Biochemist: What surface does this minibinder cover on its target, a peroxiredoxin family protein from Bacillales?

The target sequence is: MIEQKRTTIILFSGDYDKAMAAYIIANGAAAYDHEVTIFHTFWGLNALRKDEDVLLPKKKGFMEKMFAKMMPRGANKMGLSKMNFAGMGPKMIKDVIKKHNAVPLPQLIEMAQEQDVKLVACTMTMDLLGLQAEELMDGIEYAGVAAYLGDAQDGNVNLFI

The starting binder is: SREAREARQRREIARLSRELARAVPKGKRAARRAFRRLARAVLRSDVLPDGKFIIALHKYMRLEGYSKHARRRAVREWFEEAQLKAFLRALLAQ

Backbone model:
Amino acid sequence: MIEQKRTTIILFSGDYDKAMAAYIIANGAAAYDHEVTIFHTFWGLNALRKDEDVLLPKKKGFMEKMFAKMMPRGANKMGLSKMNFAGMGPKMIKDVIKKHNAVPLPQLIEMAQEQDVKLVACTMTMDLLGLQAEELMDGIEYAGVAAYLGDAQDGNVNLFI
Amino acid sequence: SREAREARQRREIARLSRELARAVPKGKRAARRAFRRLARAVLRSDVLPDGKFIIALHKYMRLEGYSKHARRRAVREWFEEAQLKAFLRALLAQ
């Protein structure tokens, strides 16, 4: 009997290149029949944000409004871990991605959902950053660290990015 | 030039991938027609199809009742690049 293989990834980084790496690994693992979870915590939550304004049920306080303005809205707005050049770096890397026909981050996220990769938003860090579920994309789960550890304790591959 | 030919092939495959994605909700008959056009275009091409291709293919295979393992195999063949055309030929034969 062959046991089901599992991959878990904590996506902590809010950087486009690191999120790309996480989603490339997740999609690859799913394609090799792993059950895959990506647990988005802290700055990684920004990959799940909708890029449009949405009506929110709770008003944000001053610090939460400041976080909302400072943090990128979704995958297309995320900066780079290196070579950001006051925001010009992300445009440059997106042009390189297009020129080389590589898969941009939004397509990797859609592919992950298509492959039934479990996308999880960390509820505690959502509260800390003032992110409400209504501003996050559809088709994701909300959970704390206990749910992550439940998956990871039997994980064949557990990564932090 | 080769670059121009490959760019045209990429644009054609991208268009056909969108057509397949739009055809899937319309039912199996429309989806099969769109899939056959897309698969033949990829088979004729010199380029690796992009992410929209594999997303559309996965949705098509789900509509046709292919198992989770078969659908994930398609993604694997696309990631590895090695046997994508052989995989598409097998799907066309059905």

Structural biologist: Its third and fourth helices cover a largely helical patch, where the target's nonpolar A30, A31, V103 and M111 are bordered by acidic D33, E35, E110, E114 and D116. All the structures and binding effects here come from computation, not measurement.

Biochemist: If you tried H58F in the binder, what outcome would you anticipate?

Structural biologist: Essentially no change in predicted binding. H58, in helix 3, hydrogen-bonds to the target's E114 and rests against it. Phenylalanine loses that bond but touches both E114 and Q115, so the bond looks dispensable. The starting design remains the current lead.

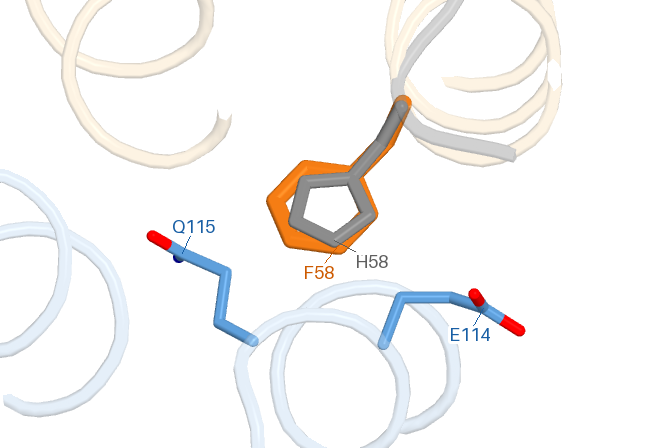
H58F beside target E114 and Q115, with the old side chain gray, the new one orange and target residues blue. Here and below, any dashes link polar atoms that lie close in one sampled model; the text goes by what most predictions agree on, which may be fewer bonds.

Biochemist: Would the I55A mutant be a stronger or a weaker candidate?

Structural biologist: Far weaker, by prediction. I55, also in helix 3, lies against target E110 and M111. With alanine, the binder cannot be placed reliably. A methyl group is probably too small to fill that space.

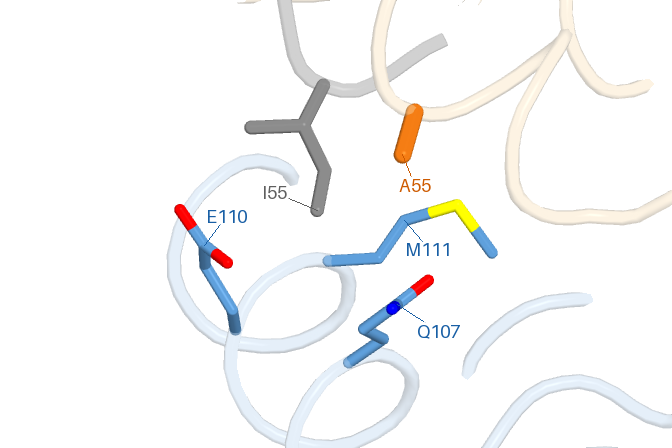
I55A with target Q107, E110 and M111.

Biochemist: Would ordering E80N give me a better binder?

Structural biologist: No, I expect an equivalent one. In helix 4, E80 hydrogen-bonds to target Y32, whereas asparagine makes no lasting contact. Binder K59 also switches its salt bridge from target E114 to E110, and binder F79 leaves target N27. We keep glutamate.

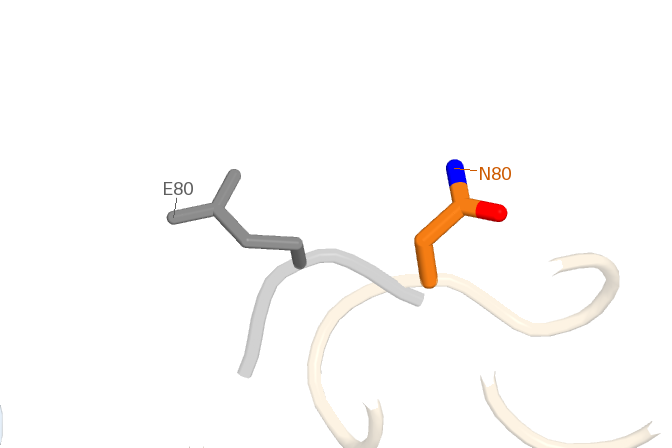
E80N, with the old binder overlaid on the new pose and no target residue near enough to draw.

Biochemist: What would you anticipate from R76K?

Structural biologist: About the same modelled binding. R76, in helix 4, leans on target A31 and Y32, and lysine retains only Y32. Another long, flexible, positive side chain apparently suffices, but offers no reason to switch.

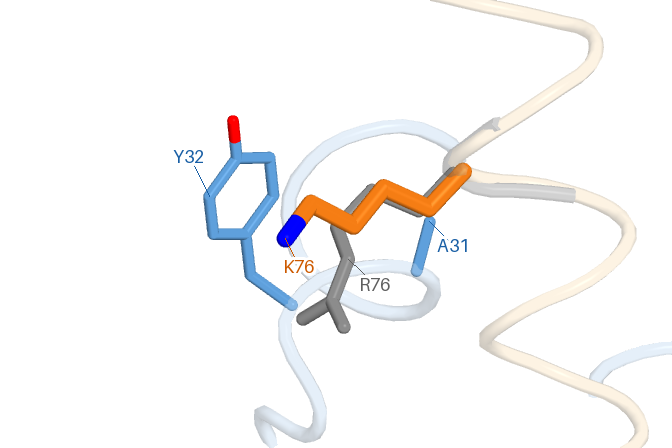
R76K with target A31 and Y32.

Biochemist: Is R62E a stronger or a weaker candidate?

Structural biologist: Neither; it is predicted to be equivalent. R62, in helix 3, forms salt bridges with target E114 and D116 and hydrogen-bonds to the E114 backbone. Glutamate instead puts a like charge near E114. Binder G51 also loses its backbone bond to target Q107. A new bridge from binder K59 to target E110 may compensate, but the contacts don't really explain this tolerance. Arginine stays.

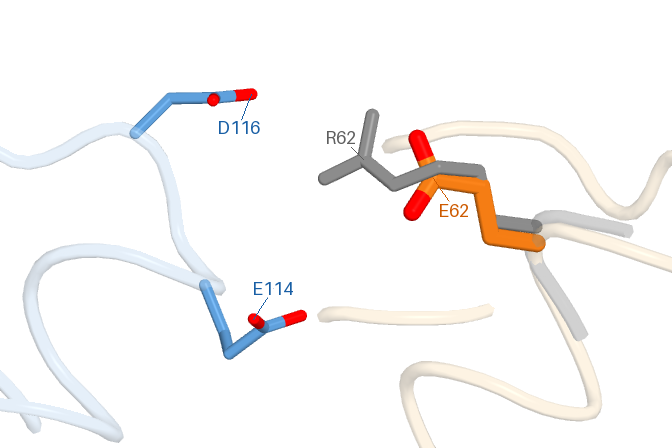
R62E with target E114 and D116.

Biochemist: Would K59H give me a better binder than I have now?

Structural biologist: No, the prediction is a worse one. This helix 3 lysine forms a salt bridge with target E114. Histidine still touches E114, but offers a hydrogen bond instead. Binder K68 gains contact with target D116, while binder G51, I54 and R72 lose contacts with target Q107, M111 and A31, respectively. A shorter, mostly neutral side chain may suit this acidic edge less well.

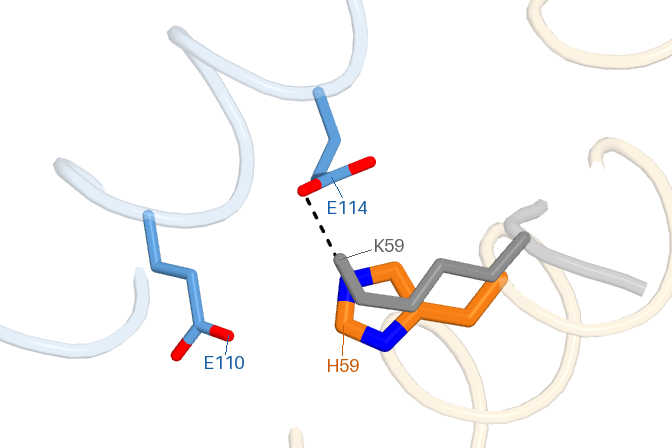
K59H with target E110 and E114.

Biochemist: What outcome would you expect for R76I?

Structural biologist: A predicted decline. Arginine's contacts with target A31 and Y32 give way to a complex too uncertain to interpret. Since lysine is tolerated, I infer that this position needs reach or positive charge, and isoleucine supplies neither.

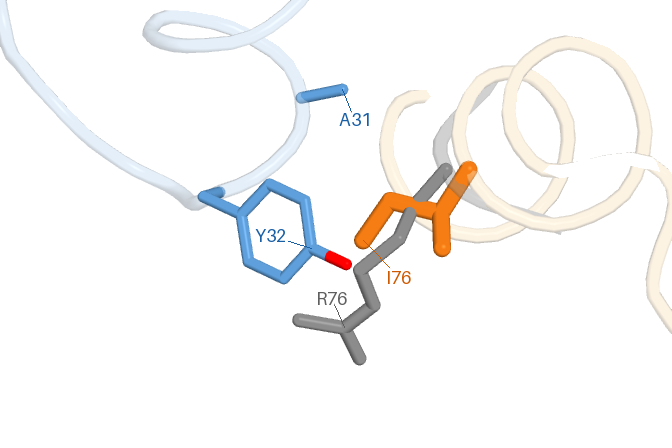
R76I with target A31 and Y32.

Biochemist: Would L48Q be stronger or weaker?

Structural biologist: Stronger, the modelling suggests, and it becomes the current lead. This loop residue makes a backbone hydrogen bond to target N101 with either side chain, so the contacts don't explain the gain. Perhaps a polar amide suits the loop's surroundings better than leucine.

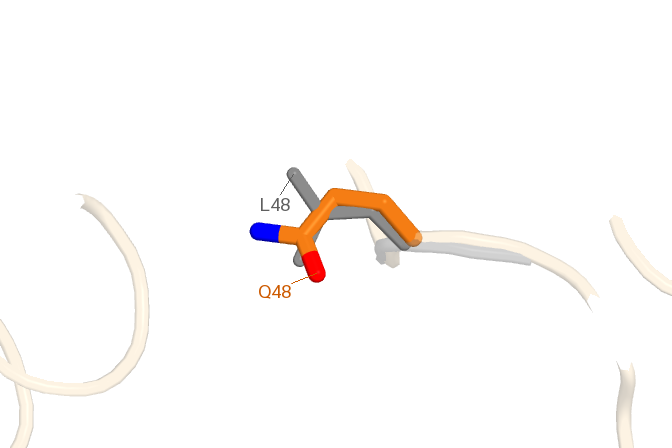
L48Q, with no target residue close enough to show.

Biochemist: Would adding E64Q to that give me a better binder?

Structural biologist: No, a comparable one is predicted. Neither side chain at this helix 3 position consistently reaches the target. Binder F79 picks up a contact with target G28, without evident benefit, so only L48Q carries forward.

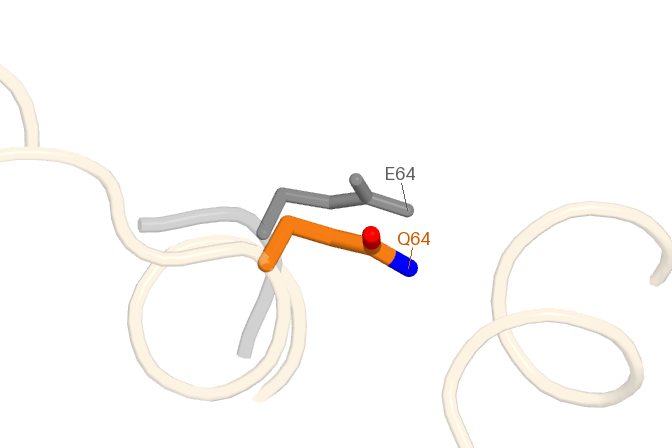
E64Q, with no target residue within drawing range.

Biochemist: If you tried I55V, what would you anticipate?

Structural biologist: A decline in computed binding. In the current lead, I55 touches target Q107, E110 and M111. Valine, one carbon smaller, loses Q107. Together with alanine's larger drop, this suggests that the site rewards isoleucine's full bulk.

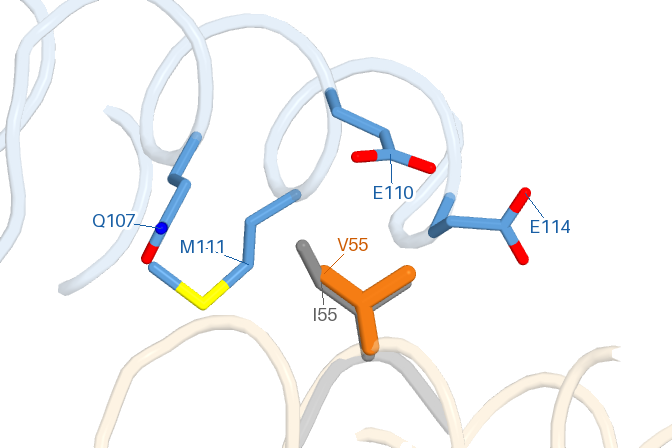
I55V with target Q107, E110, M111 and E114.

Biochemist: Is the H58L mutant a stronger or a weaker candidate?

Structural biologist: Far stronger, by prediction, so it joins L48Q in the current lead. Leucine still rests against target E114, without histidine's hydrogen bond. Elsewhere, binder K59 gains a salt bridge to target E110, binder H69 settles against target D33, and binder R71 bonds to the E114 backbone. Binder R62 and R72 lose bonds to the target backbone at E114 and A30, and binder R10 leaves target N101. Phenylalanine brings no such gain, so leucine's compact aliphatic shape may matter more than hydrophobicity alone, perhaps letting both helices seat better.

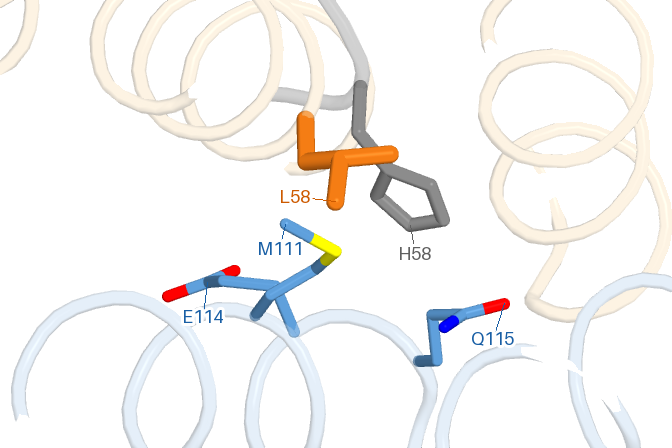
H58L with target M111, E114 and Q115.

Biochemist: Would ordering P49I on top of those give me a better binder?

Structural biologist: No, a worse one is expected. Neither residue at this loop position keeps a target contact, so the interface offers no explanation. Proline's restricted backbone may help shape the approach to helix 3.

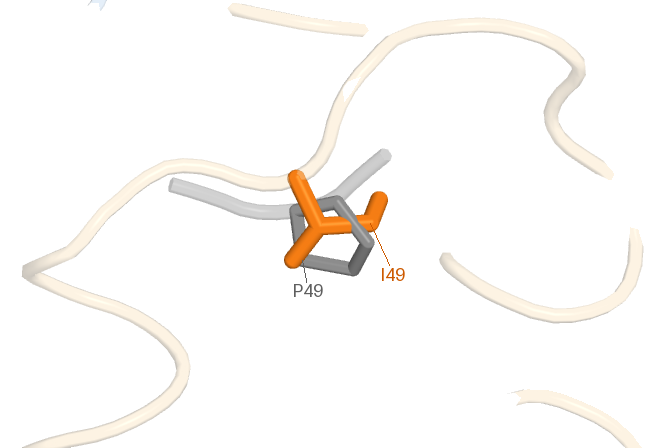
P49I, with no target residue near enough to appear.

Biochemist: What would you anticipate for K52E?

Structural biologist: Essentially no predicted change. Lysine and glutamate both just graze target Q107 from early in helix 3, which may be why reversing the charge matters so little. Binder R72 adds a contact with target D33, but the current lead stands.

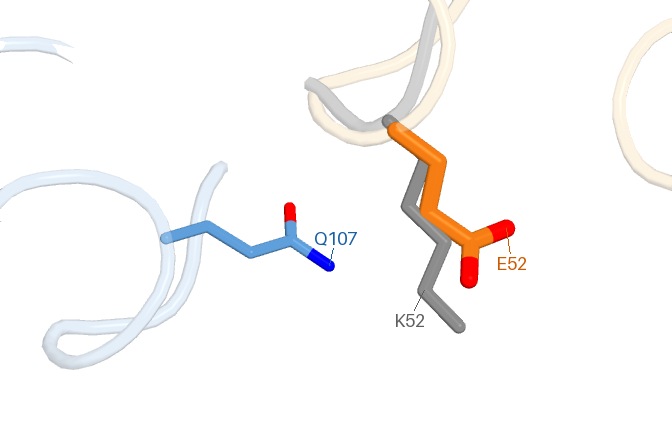
K52E with target Q107.

Biochemist: And is K52S stronger or weaker?

Structural biologist: Neither; its modelled binding seems equivalent. Like lysine, serine only brushes target Q107. Length appears no more important here than charge, and we keep lysine.

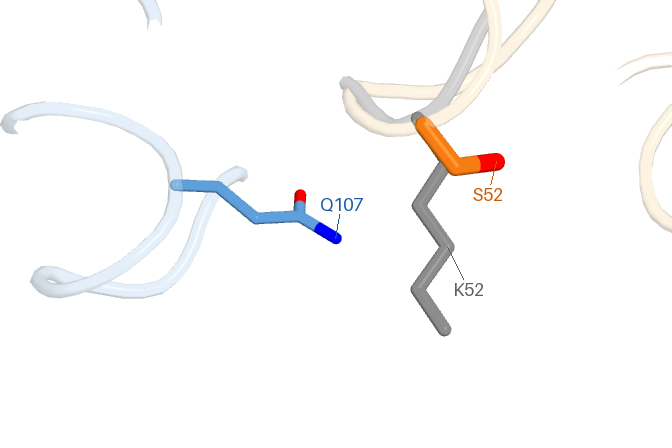
K52S with target Q107.

Biochemist: Would L58E give me a better binder?

Structural biologist: No, a far worse one, by prediction. Glutamate keeps leucine's contact with target E114 and adds a hydrogen bond to the target's Q115 backbone. Binder R10 and R62 recover their earlier contacts, while binder R71 loses its bond to the E114 backbone. Pressing a negative charge against E114 probably costs much more than a hydrogen bond repays.

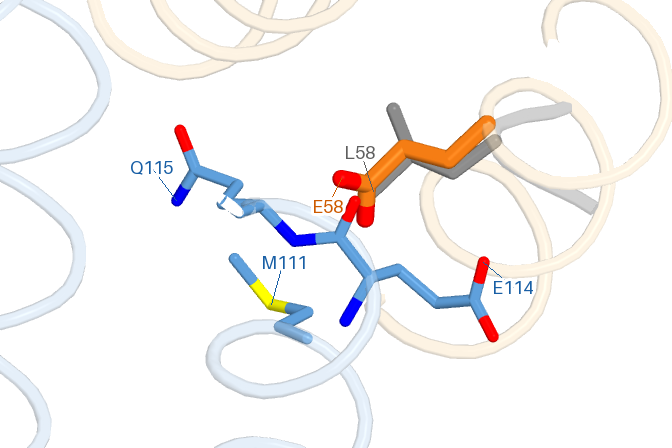
L58E with target M111, E114 and Q115.

Biochemist: What would you anticipate from E80N in the current lead?

Structural biologist: Again, essentially no change in computed binding. Glutamate's hydrogen bond to target Y32 disappears, and asparagine finds no regular partner. That bond looks optional in both backgrounds, and the edit is not kept.

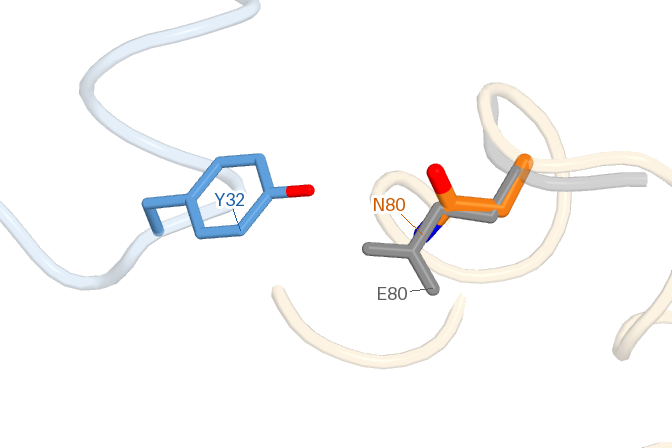
E80N with target Y32.

Biochemist: Which design comes out best overall?

Structural biologist: The one carrying L48Q and H58L. It is predicted to bind far better than the start, with a confidently modelled interface.

Its sequence is: SREAREARQRREIARLSRELARAVPKGKRAARRAFRRLARAVLRSDVQPDGKFIIALLKYMRLEGYSKHARRRAVREWFEEAQLKAFLRALLAQ

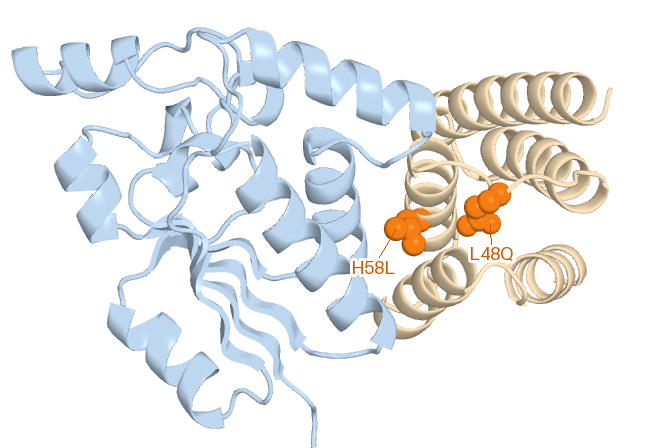
The final complex, with the target pale blue, the binder pale orange and the L48Q and H58L side chains as orange spheres.

Biochemist: So what does this target want from a binder?

Structural biologist: The predictions favor well-fitted nonpolar side chains bordered by positive ones. On binder helix 3, that means isoleucine at 55 against target Q107, E110 and M111, leucine at 58 against E114, and lysine at 59 bridging E110 and E114. On helix 4, position 76 favors arginine or lysine beside target Y32. In the binder's loop, glutamine at 48 and proline at 49 are preferred, for uncertain reasons.

Binder I54, V75, W78 and F79 cover the patch around target A31, V103 and M111, while binder K68, R71 and R72 form salt bridges among target D33, E35 and D116, though no edit tests these positions. Binder positions 52, 62, 64 and 80 tolerate the substitutions tried, even where polar bonds are lost. The predictions argue against shrinking 55, placing an acid at 58, putting histidine at 59, or using isoleucine at 49 or 76.